The target is large ribosomal subunit protein bL21 from Rickettsia peacockii.

Target sequence: MFAVIKAGGKQYKVDRNSIIKVEKIDGELGSKIQFDQVLMIGEYSKPSFIGTPIVKGAVVTAEITNQLKDNKIIVFKKKRRKNYRRKAGHRQELTELKILDITKQ

Starting nanobody, numbered sequentially along the chain: QVQLQESGGGLVQPGGSLRLSCTASESLSSFESMGWYRQISGKERELVARIYIRRGSTDYSDSVKGRFTITRDNTKNTVYLQMNSLKRGDTAVYYCNALVRREDYSLDIWGQGTQVTVSS

Predicted complex (target, then binder):
């Protein structure tokens, strides 16, 4: 069984025990998160529930496993001018989650 | 980050009363609910009482109905648990809980806990 959830303007396809990184969620390690913006529930060999736009009564439960910052790759260096400056990566704050369960009433 | 500070625990005789307080670091209006859970030694944490902030409705476990009352003071960002007719079986660590609602998810926040001991 898998679900597609909406979090922070992005969509994530998850199943039980999936590890995902989302935009920072303010919480301590071990905190439980419930996502109720579930767009779809499916099984790999069976019919799916597809939301319009949300699958009602569906909840994905997750646990915070890490709080981290991710470095960005500096994508520009070259220009016309011979000098440049390097540009430090802009860190994005991320929260690592472990998916615990997918439920539908 | 939301923080919860409990107070009011202690030692009391059977039949006595205590009032627990839980103060939040932000306005109660940002929570869906606040409440109290307890952990009796050797057992899982269980719900005692909960208040839903917007609608004002309350839930109580069967074991405390009629004896415990949950109330709130929005001006102090505080929730209270009045515990009357205390029994030895009410001995536990009591934890304040808040359910914080965000756009795409909800998150449980917990206090550090306060000990309540009912003993003669």
């Amino acid at each position: 069984m898998f679900a597609v959830i909406k979090a922070g303007g992005k969509q994530y396809k998850v199943d039980r025990n999936s590890i995902i990184k989302v935009e920072k969620i303010d919480g301590e390690l071990g905190s439980k998160i419930q996502f109720d913006q579930v767009l779809m529930i499916g099984e790999y060999s069976k019919p799916s529930f597809i939301g319009t736009p949300i699958v009602k009564g569906a909840v994905v439960t997750a646990e915070i496993t890490n709080q981290l910052k991710d470095n960005k790759i500096i994508v520009f260096k070259k220009k016309r001018r011979k000098n440049y400056r390097r540009k430090a990566g802009h860190r994005q704050e991320l929260t690592e989650l472990k998916i615990l369960d997918i439920t539908k009433q | 980050q939301v923080q919860l500070q409990e107070s009011g625990g202690g030692l009391v005789q059977p039949g006595g009363s205590l009032r627990l307080s839980c103060t939040a670091s932000e306005s109660l209006s940002s929570f869906e609910s606040m409440g109290w859970y307890r952990q009796i030694s050797g057992k899982e944490r269980e719900l005692v009482a909960r208040i839903y902030i917007r609608r004002g409705s309350t839930d109580y476990s069967d074991s405390v109905k009629g004896r415990f009352t949950i109330t709130r003071d929005n001006t102090k960002n505080t929730v209270y648990l009045q515990m009357n007719s205390l029994k030895r079986g009410d001995t536990a660590v009591y934890y304040c809980n808040a359910l914080v609602r965000r756009e795409d998810y909800s998150l449980d926040i917990w206090g550090q806990g306060t000990q309540v001991t009912v003993s003669s």

Every structure and binding effect described here is a computational prediction, not a measurement.

Please excuse the basic question, but what do the binder edits R101→Y, D104→R and S106→K do to predicted affinity? They reduce it sharply, and the variant cannot be placed reliably on the target. In the starting design, R101 forms a salt bridge with target D36, D104 rests against target A7 and hydrogen-bonds to the backbone of G8, and S106 pairs backbone to backbone with target Q34. Tyrosine cannot keep that salt bridge, which may be part of the cost.

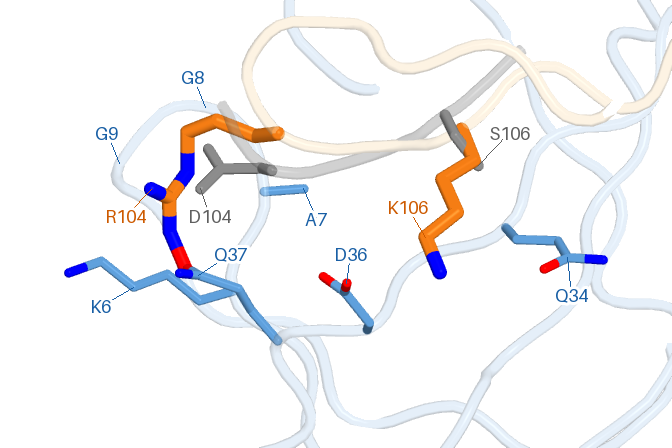
D104→R and S106→K near target A7, G8, Q34 and D36, with old side chains gray, new ones orange and target residues blue. Only one of the repeated predictions is pictured each time, with dashes for its possible hydrogen bonds; a bond that most other predictions lack is treated as absent in the text.

Which better describes the variant with E103→Q, D104→E and L107→G: a stronger binder than the current lead, still the starting design, or a weaker one? A far weaker one, as modelled, with no dependable placement. E103 only grazes target Q37, but L107 lies against target I33. Glycine removes that hydrophobic side chain and loosens the backbone, while the longer glutamate at 104 may miss target G8.

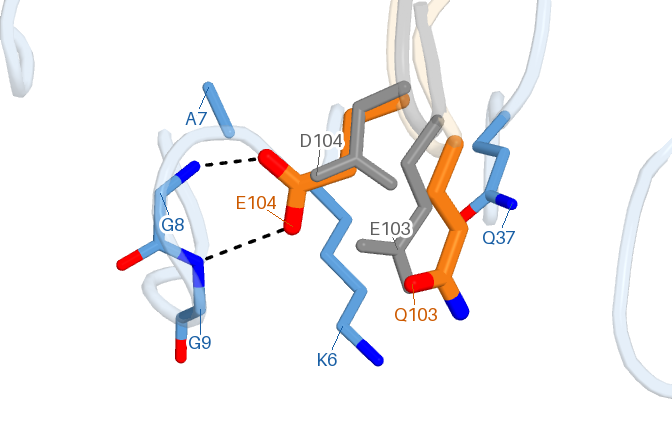
D104→E and E103→Q near target A7, G8 and Q37.

I hope you don't mind my asking, but do R101→P and D104→I reduce how well the binder holds on? Yes, the predicted hold is greatly reduced, and no clear binding arrangement emerges. Proline cannot pair with target D36, and an isoleucine side chain cannot hydrogen-bond to target G8, so the loop plausibly loses polar anchors.

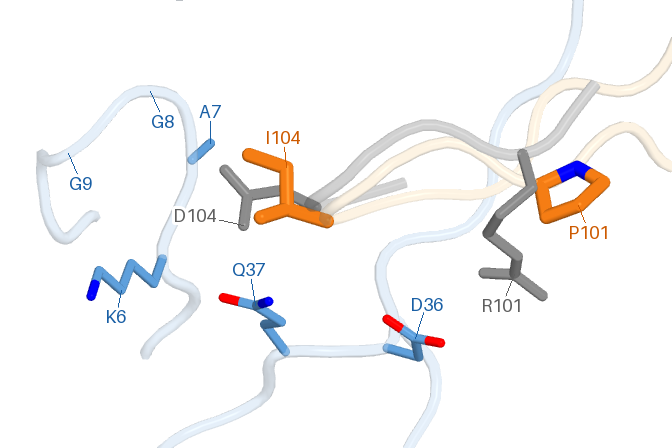
D104→I and R101→P near target A7, G8 and D36.

What are D104→I and D108→Y likely to do to binding? Likely diminish it severely, leaving the modelled position uncertain. D108 only brushes target S31 and K32, and R101 is retained this time. Either isoleucine is a poor substitute beside target A7 and G8, or the bulky tyrosine disturbs the loop, or both.

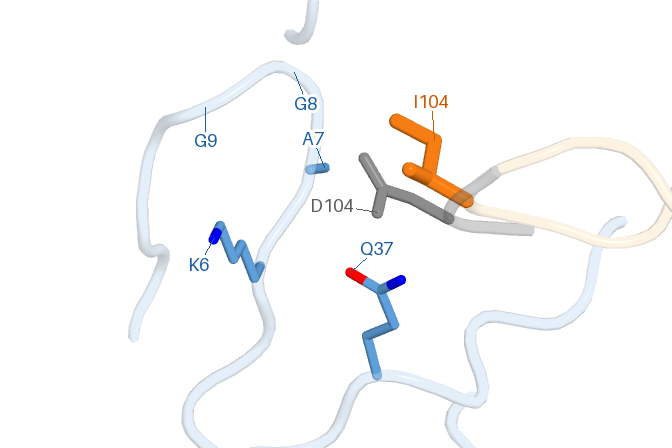
D104→I near target K6, A7 and G8.

Is the variant with Y105→N, S106→D and L107→F a stronger or weaker binder than the current lead? Much weaker, the prediction says, and its docking is unresolved. Y105 lies across target I25, I33 and F35, a hydrophobic patch that small, polar asparagine would cover poorly. The new aspartate may also be unwelcome near target D36.

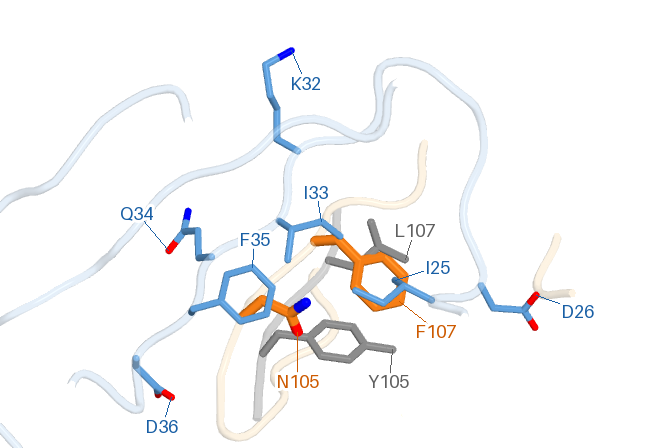
Y105→N and L107→F, laid onto the earlier design's pose, near target I25, I33 and F35.

Are R54→E and D104→W favourable or unfavourable for binding? Favourable, by prediction, and this variant becomes the current lead. Position 54, in CDR2, has no lasting target contact before or after. Where D104 reached only target A7 and G8, W104 spreads over A7, G8, V22, E23, I25 and F35, and binder E103 gains a backbone hydrogen bond to target Q37. The broad indole ring probably buries enough nonpolar surface to outweigh the lost bond to G8, though the edits are not tested separately.

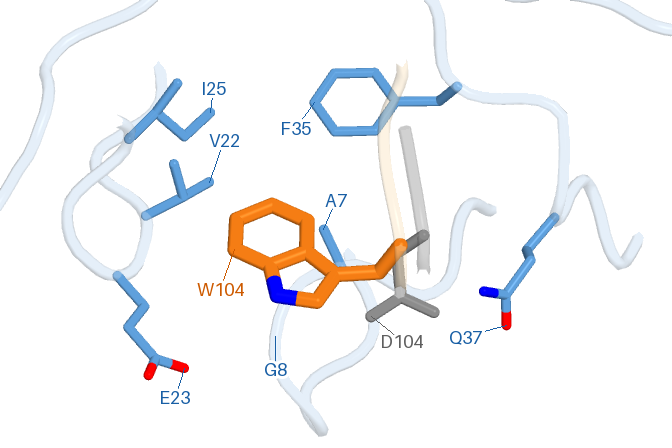
D104→W among target A7, G8, V22, E23, I25 and F35.

What do S30→N, S57→I and D108→E do to affinity for the target? They raise the predicted affinity, and all are carried forward in the current lead. Positions 30 and 57 stay clear of the target. By now D108 leans on target K32 and shares a backbone hydrogen bond with it, and E108 does the same. A longer acidic side chain might suit that lysine, but the contacts do not explain the gain.

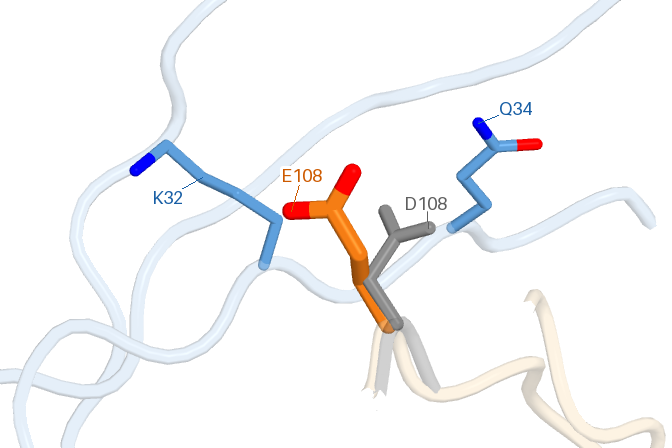
D108→E beside target K32 and Q34.

Which better describes the variant with L99→I and L107→F, stronger than the current lead or weaker? Far weaker, as computed. L99 sits against target Q34, a contact I99 fails to keep. F107 still meets target I33, but binder E108 loses both its backbone bond and its packing with target K32. The larger ring, or the lost support at 99, may shift this end of CDR3.

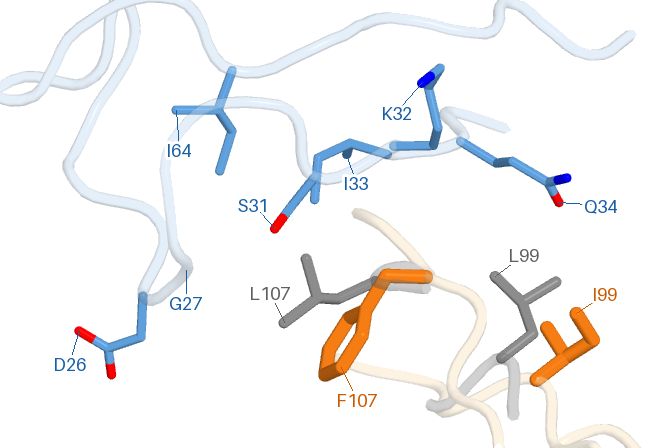
L107→F and L99→I near target K32, I33 and Q34.

Do F31→I and R55→Y reduce how well the binder holds onto the target? Yes, the modelled hold is reduced. These CDR1 and CDR2 positions make no sustained target contact in either version, so any effect is presumably indirect, perhaps through loop shape.

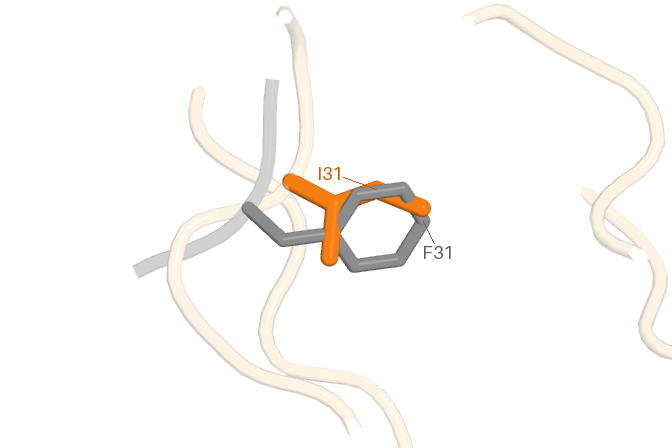
F31→I, with no target residue close enough to be drawn.

What are L99→S, Y105→W and L107→Y likely to do to binding? Likely diminish it greatly. W105 still covers target I25, I33 and F35, and Y107 still meets I33. But the small S99 leaves target Q34, and E108 again lets go of target K32. Larger rings reach no new residues here and may crowd the loop.

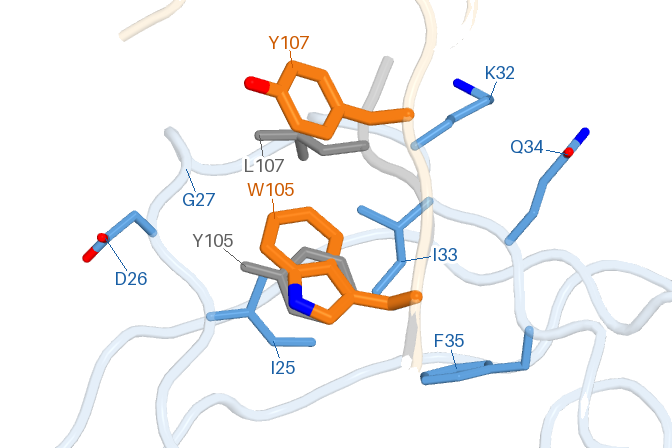
Y105→W and L107→Y near target I25, K32, I33 and F35.

Is the variant with W104→Y, Y105→L and E108→I stronger or weaker than the current lead? Much weaker in the model, which finds no convincing fit. Both residues covering target I25 and F35 shrink, and the negative charge beside target K32 disappears. Any of these changes could contribute.

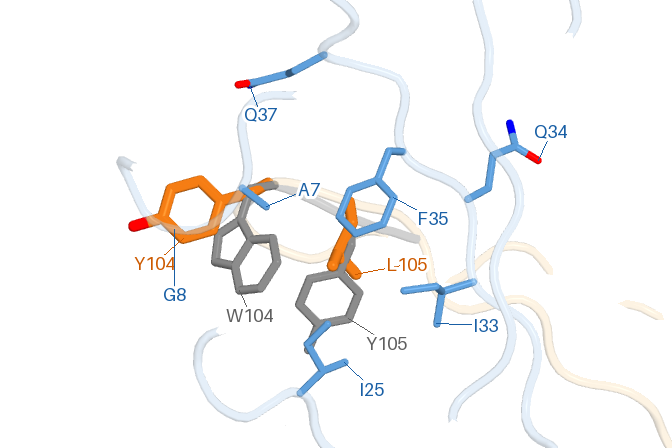
W104→Y and Y105→L near target A7, G8, I25, I33 and F35.

Are Y105→I and S106→N favourable or unfavourable? Strongly unfavourable for predicted binding. I105 touches the same target residues as the tyrosine, and N106 keeps the backbone bond to target Q34 while adding a hydrogen bond to D36. Yet binder E103 loses its bond to target Q37, and L107 comes away from target I33. One new hydrogen bond seems poor compensation for loosening the loop on both sides.

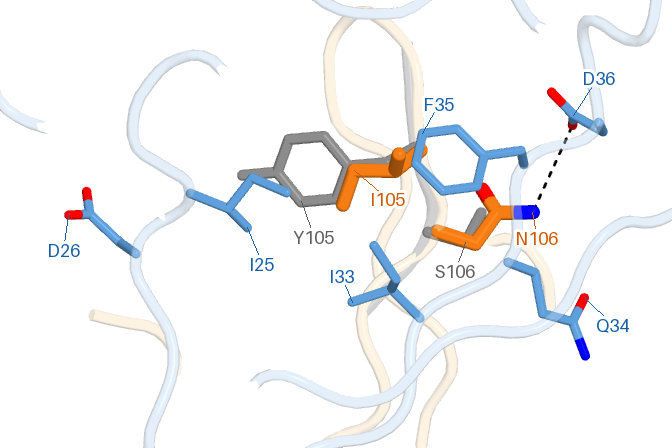
Y105→I and S106→N near target I25, I33, Q34, F35 and D36.

What do W104→K, Y105→F and L107→Y do to affinity? They cut the predicted affinity steeply, and the complex cannot be modelled with confidence. Lysine puts a flexible, charged chain where tryptophan covered largely nonpolar target surface, a plausible cause. Position 105 also loses its hydroxyl, and 107 grows bulkier beside target I33.

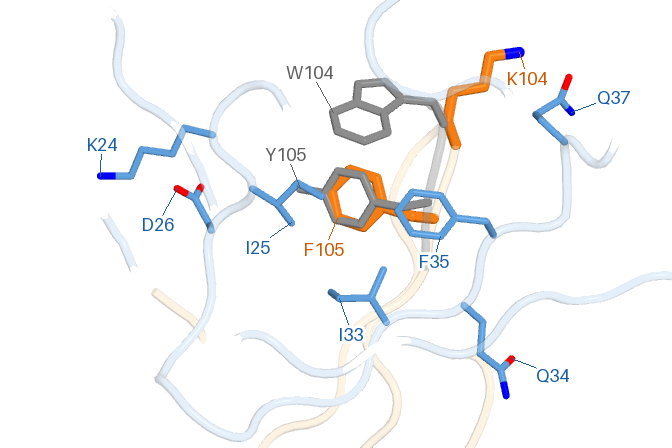
W104→K and Y105→F near target I25, I33 and F35.

Which better describes the variant with L99→D, S106→T and L107→W, a stronger binder or a weaker one? A far weaker one than the current lead, by prediction. T106 keeps the backbone bond to target Q34 and W107 stays on target I33, but D99 loses Q34 and E108 no longer lies against target K32. As in earlier rounds, a ring at 107 and a lost contact at 99 arrive together, so their costs cannot be separated.

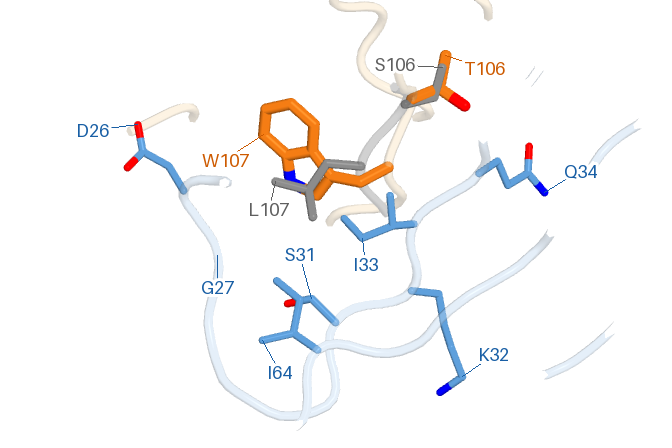
L107→W and S106→T near target K32, I33 and Q34.

Do L99→F, E103→D and S106→T reduce the binder's hold? No, the computed hold is about the same, and the current lead stays. F99 rests on target Q34 as leucine does, D103 keeps the backbone bond to target Q37, and T106 keeps the one to Q34. Bonds made through the backbone can survive a modest side-chain swap, which probably explains the tolerance.

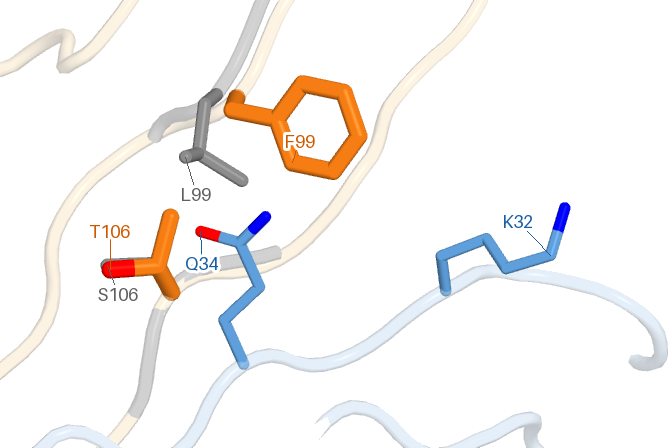
S106→T and L99→F beside target K32 and Q34.

What are E32→D, E103→S and L107→I likely to do to binding? Likely enhance it, and this variant takes over as the current lead. Binder position 32 remains off the interface, and S103 only skims target Q37, giving up the hydrogen bond. I107 keeps target I33 and also reaches S31. Its compact, β-branched shape may suit pairing along the target's strand, although the gain belongs to the edits as a group.

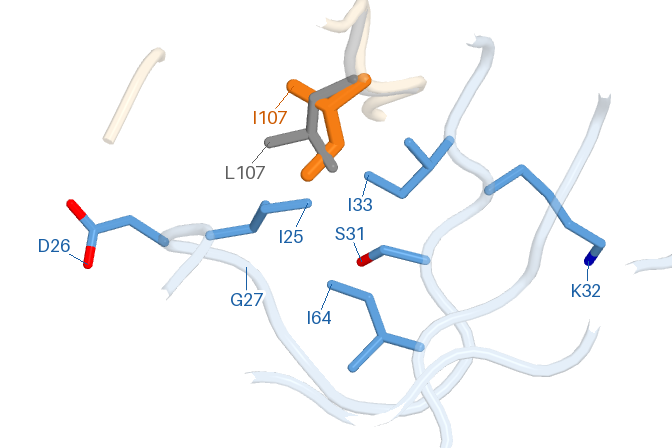
L107→I near target S31, K32 and I33.

Is the variant with Y105→R, S106→R and I107→L stronger or weaker than the current lead? Far weaker, as predicted, with no settled place on the target. Arginine brings charge to the hydrophobic target residues I25, I33 and F35, and a second arginine replaces the small serine at target Q34. Leucine served at 107 in earlier leads, so the arginines are the likelier culprits.

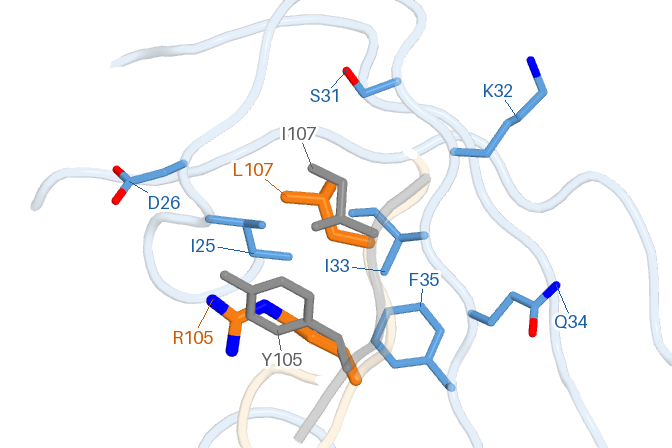
Y105→R and I107→L near target I25, S31, I33 and F35.

Are Y105→W, S106→N and I107→L favourable or unfavourable? Very unfavourable in the prediction, and the binding geometry is left in doubt. The edits enlarge the residues at target F35 and Q34 and undo the isoleucine that reaches target S31. W105 and N106 have each appeared in a much weaker variant already, hinting that this stretch has little spare room.

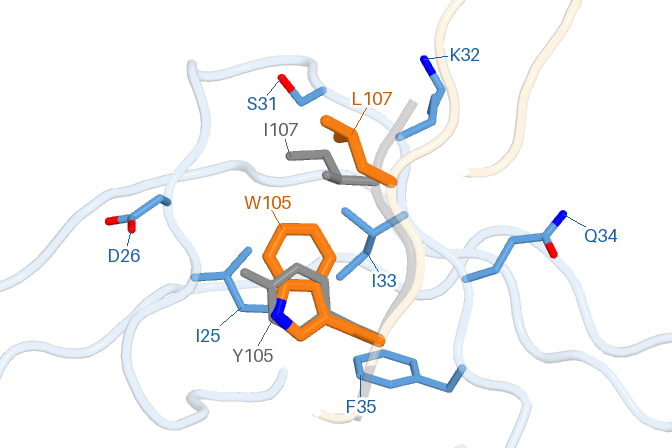
Y105→W and I107→L near target I25, S31, I33 and F35.

What do L99→I and Y105→I do to affinity? They lower the predicted affinity drastically, and no trustworthy complex results. Isoleucine at 99 has previously failed to hold target Q34, and at 105 it replaces a flat ring over target I25, I33 and F35. Hydrophobicity alone seems insufficient without the matching shape.

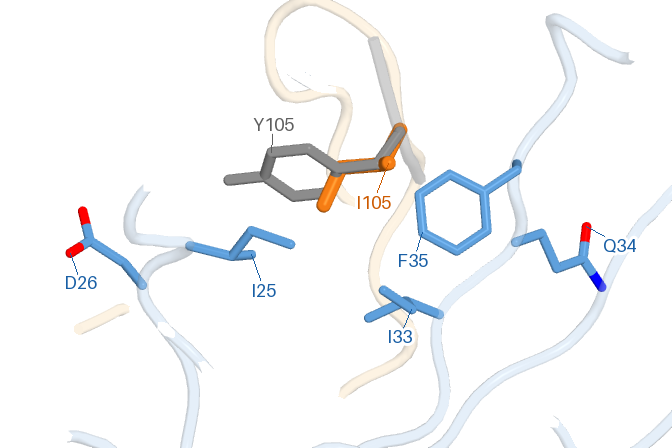
Y105→I near target I25, I33 and F35.

The best design overall carries S30→N, E32→D, R54→E, S57→I, E103→S, D104→W, L107→I and D108→E. It is predicted to bind far better than the start, with a confidently modelled interface.

Final sequence: QVQLQESGGGLVQPGGSLRLSCTASESLSNFDSMGWYRQISGKERELVARIYIERGITDYSDSVKGRFTITRDNTKNTVYLQMNSLKRGDTAVYYCNALVRRSWYSIEIWGQGTQVTVSS

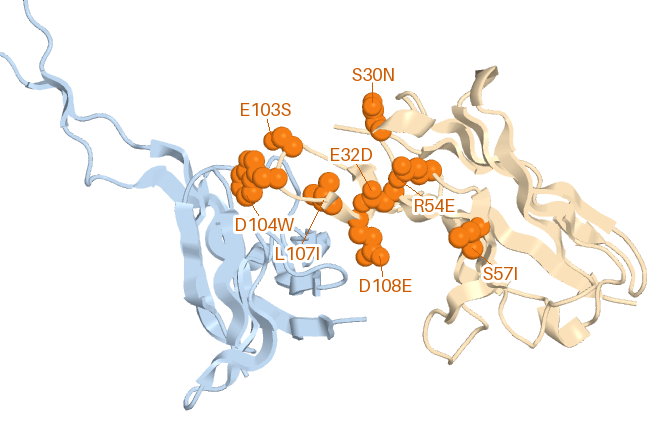
The whole final complex, with the target pale blue, the binder pale orange and side chains that differ from the start as orange spheres.

So what does this target want from a binder? The predictions favour a CDR3 that runs along target residues 31 to 36 and covers the neighbouring hydrophobic patch. They favour tryptophan at binder 104, over target A7, G8, V22, E23, I25 and F35, and tyrosine at 105, over I25, I33 and F35. Position 106 does best small, serine or threonine, with its backbone bonded to target Q34. Position 107 suits an aliphatic residue against target I33, isoleucine in the best design. Around this core sit leucine or phenylalanine at 99 against target Q34, R101 paired with target D36, and an acidic residue at 108 beside target K32, bonded through its backbone. Position 103 is more forgiving.

The predictions argue against replacing Y105 or R101, positive charge at 104 to 106, glycine or aromatic rings at 107, and changes that pull 99 away from target Q34 or 108 away from target K32. Since every round combines edits, these are patterns across variants, and no single substitution is tested alone.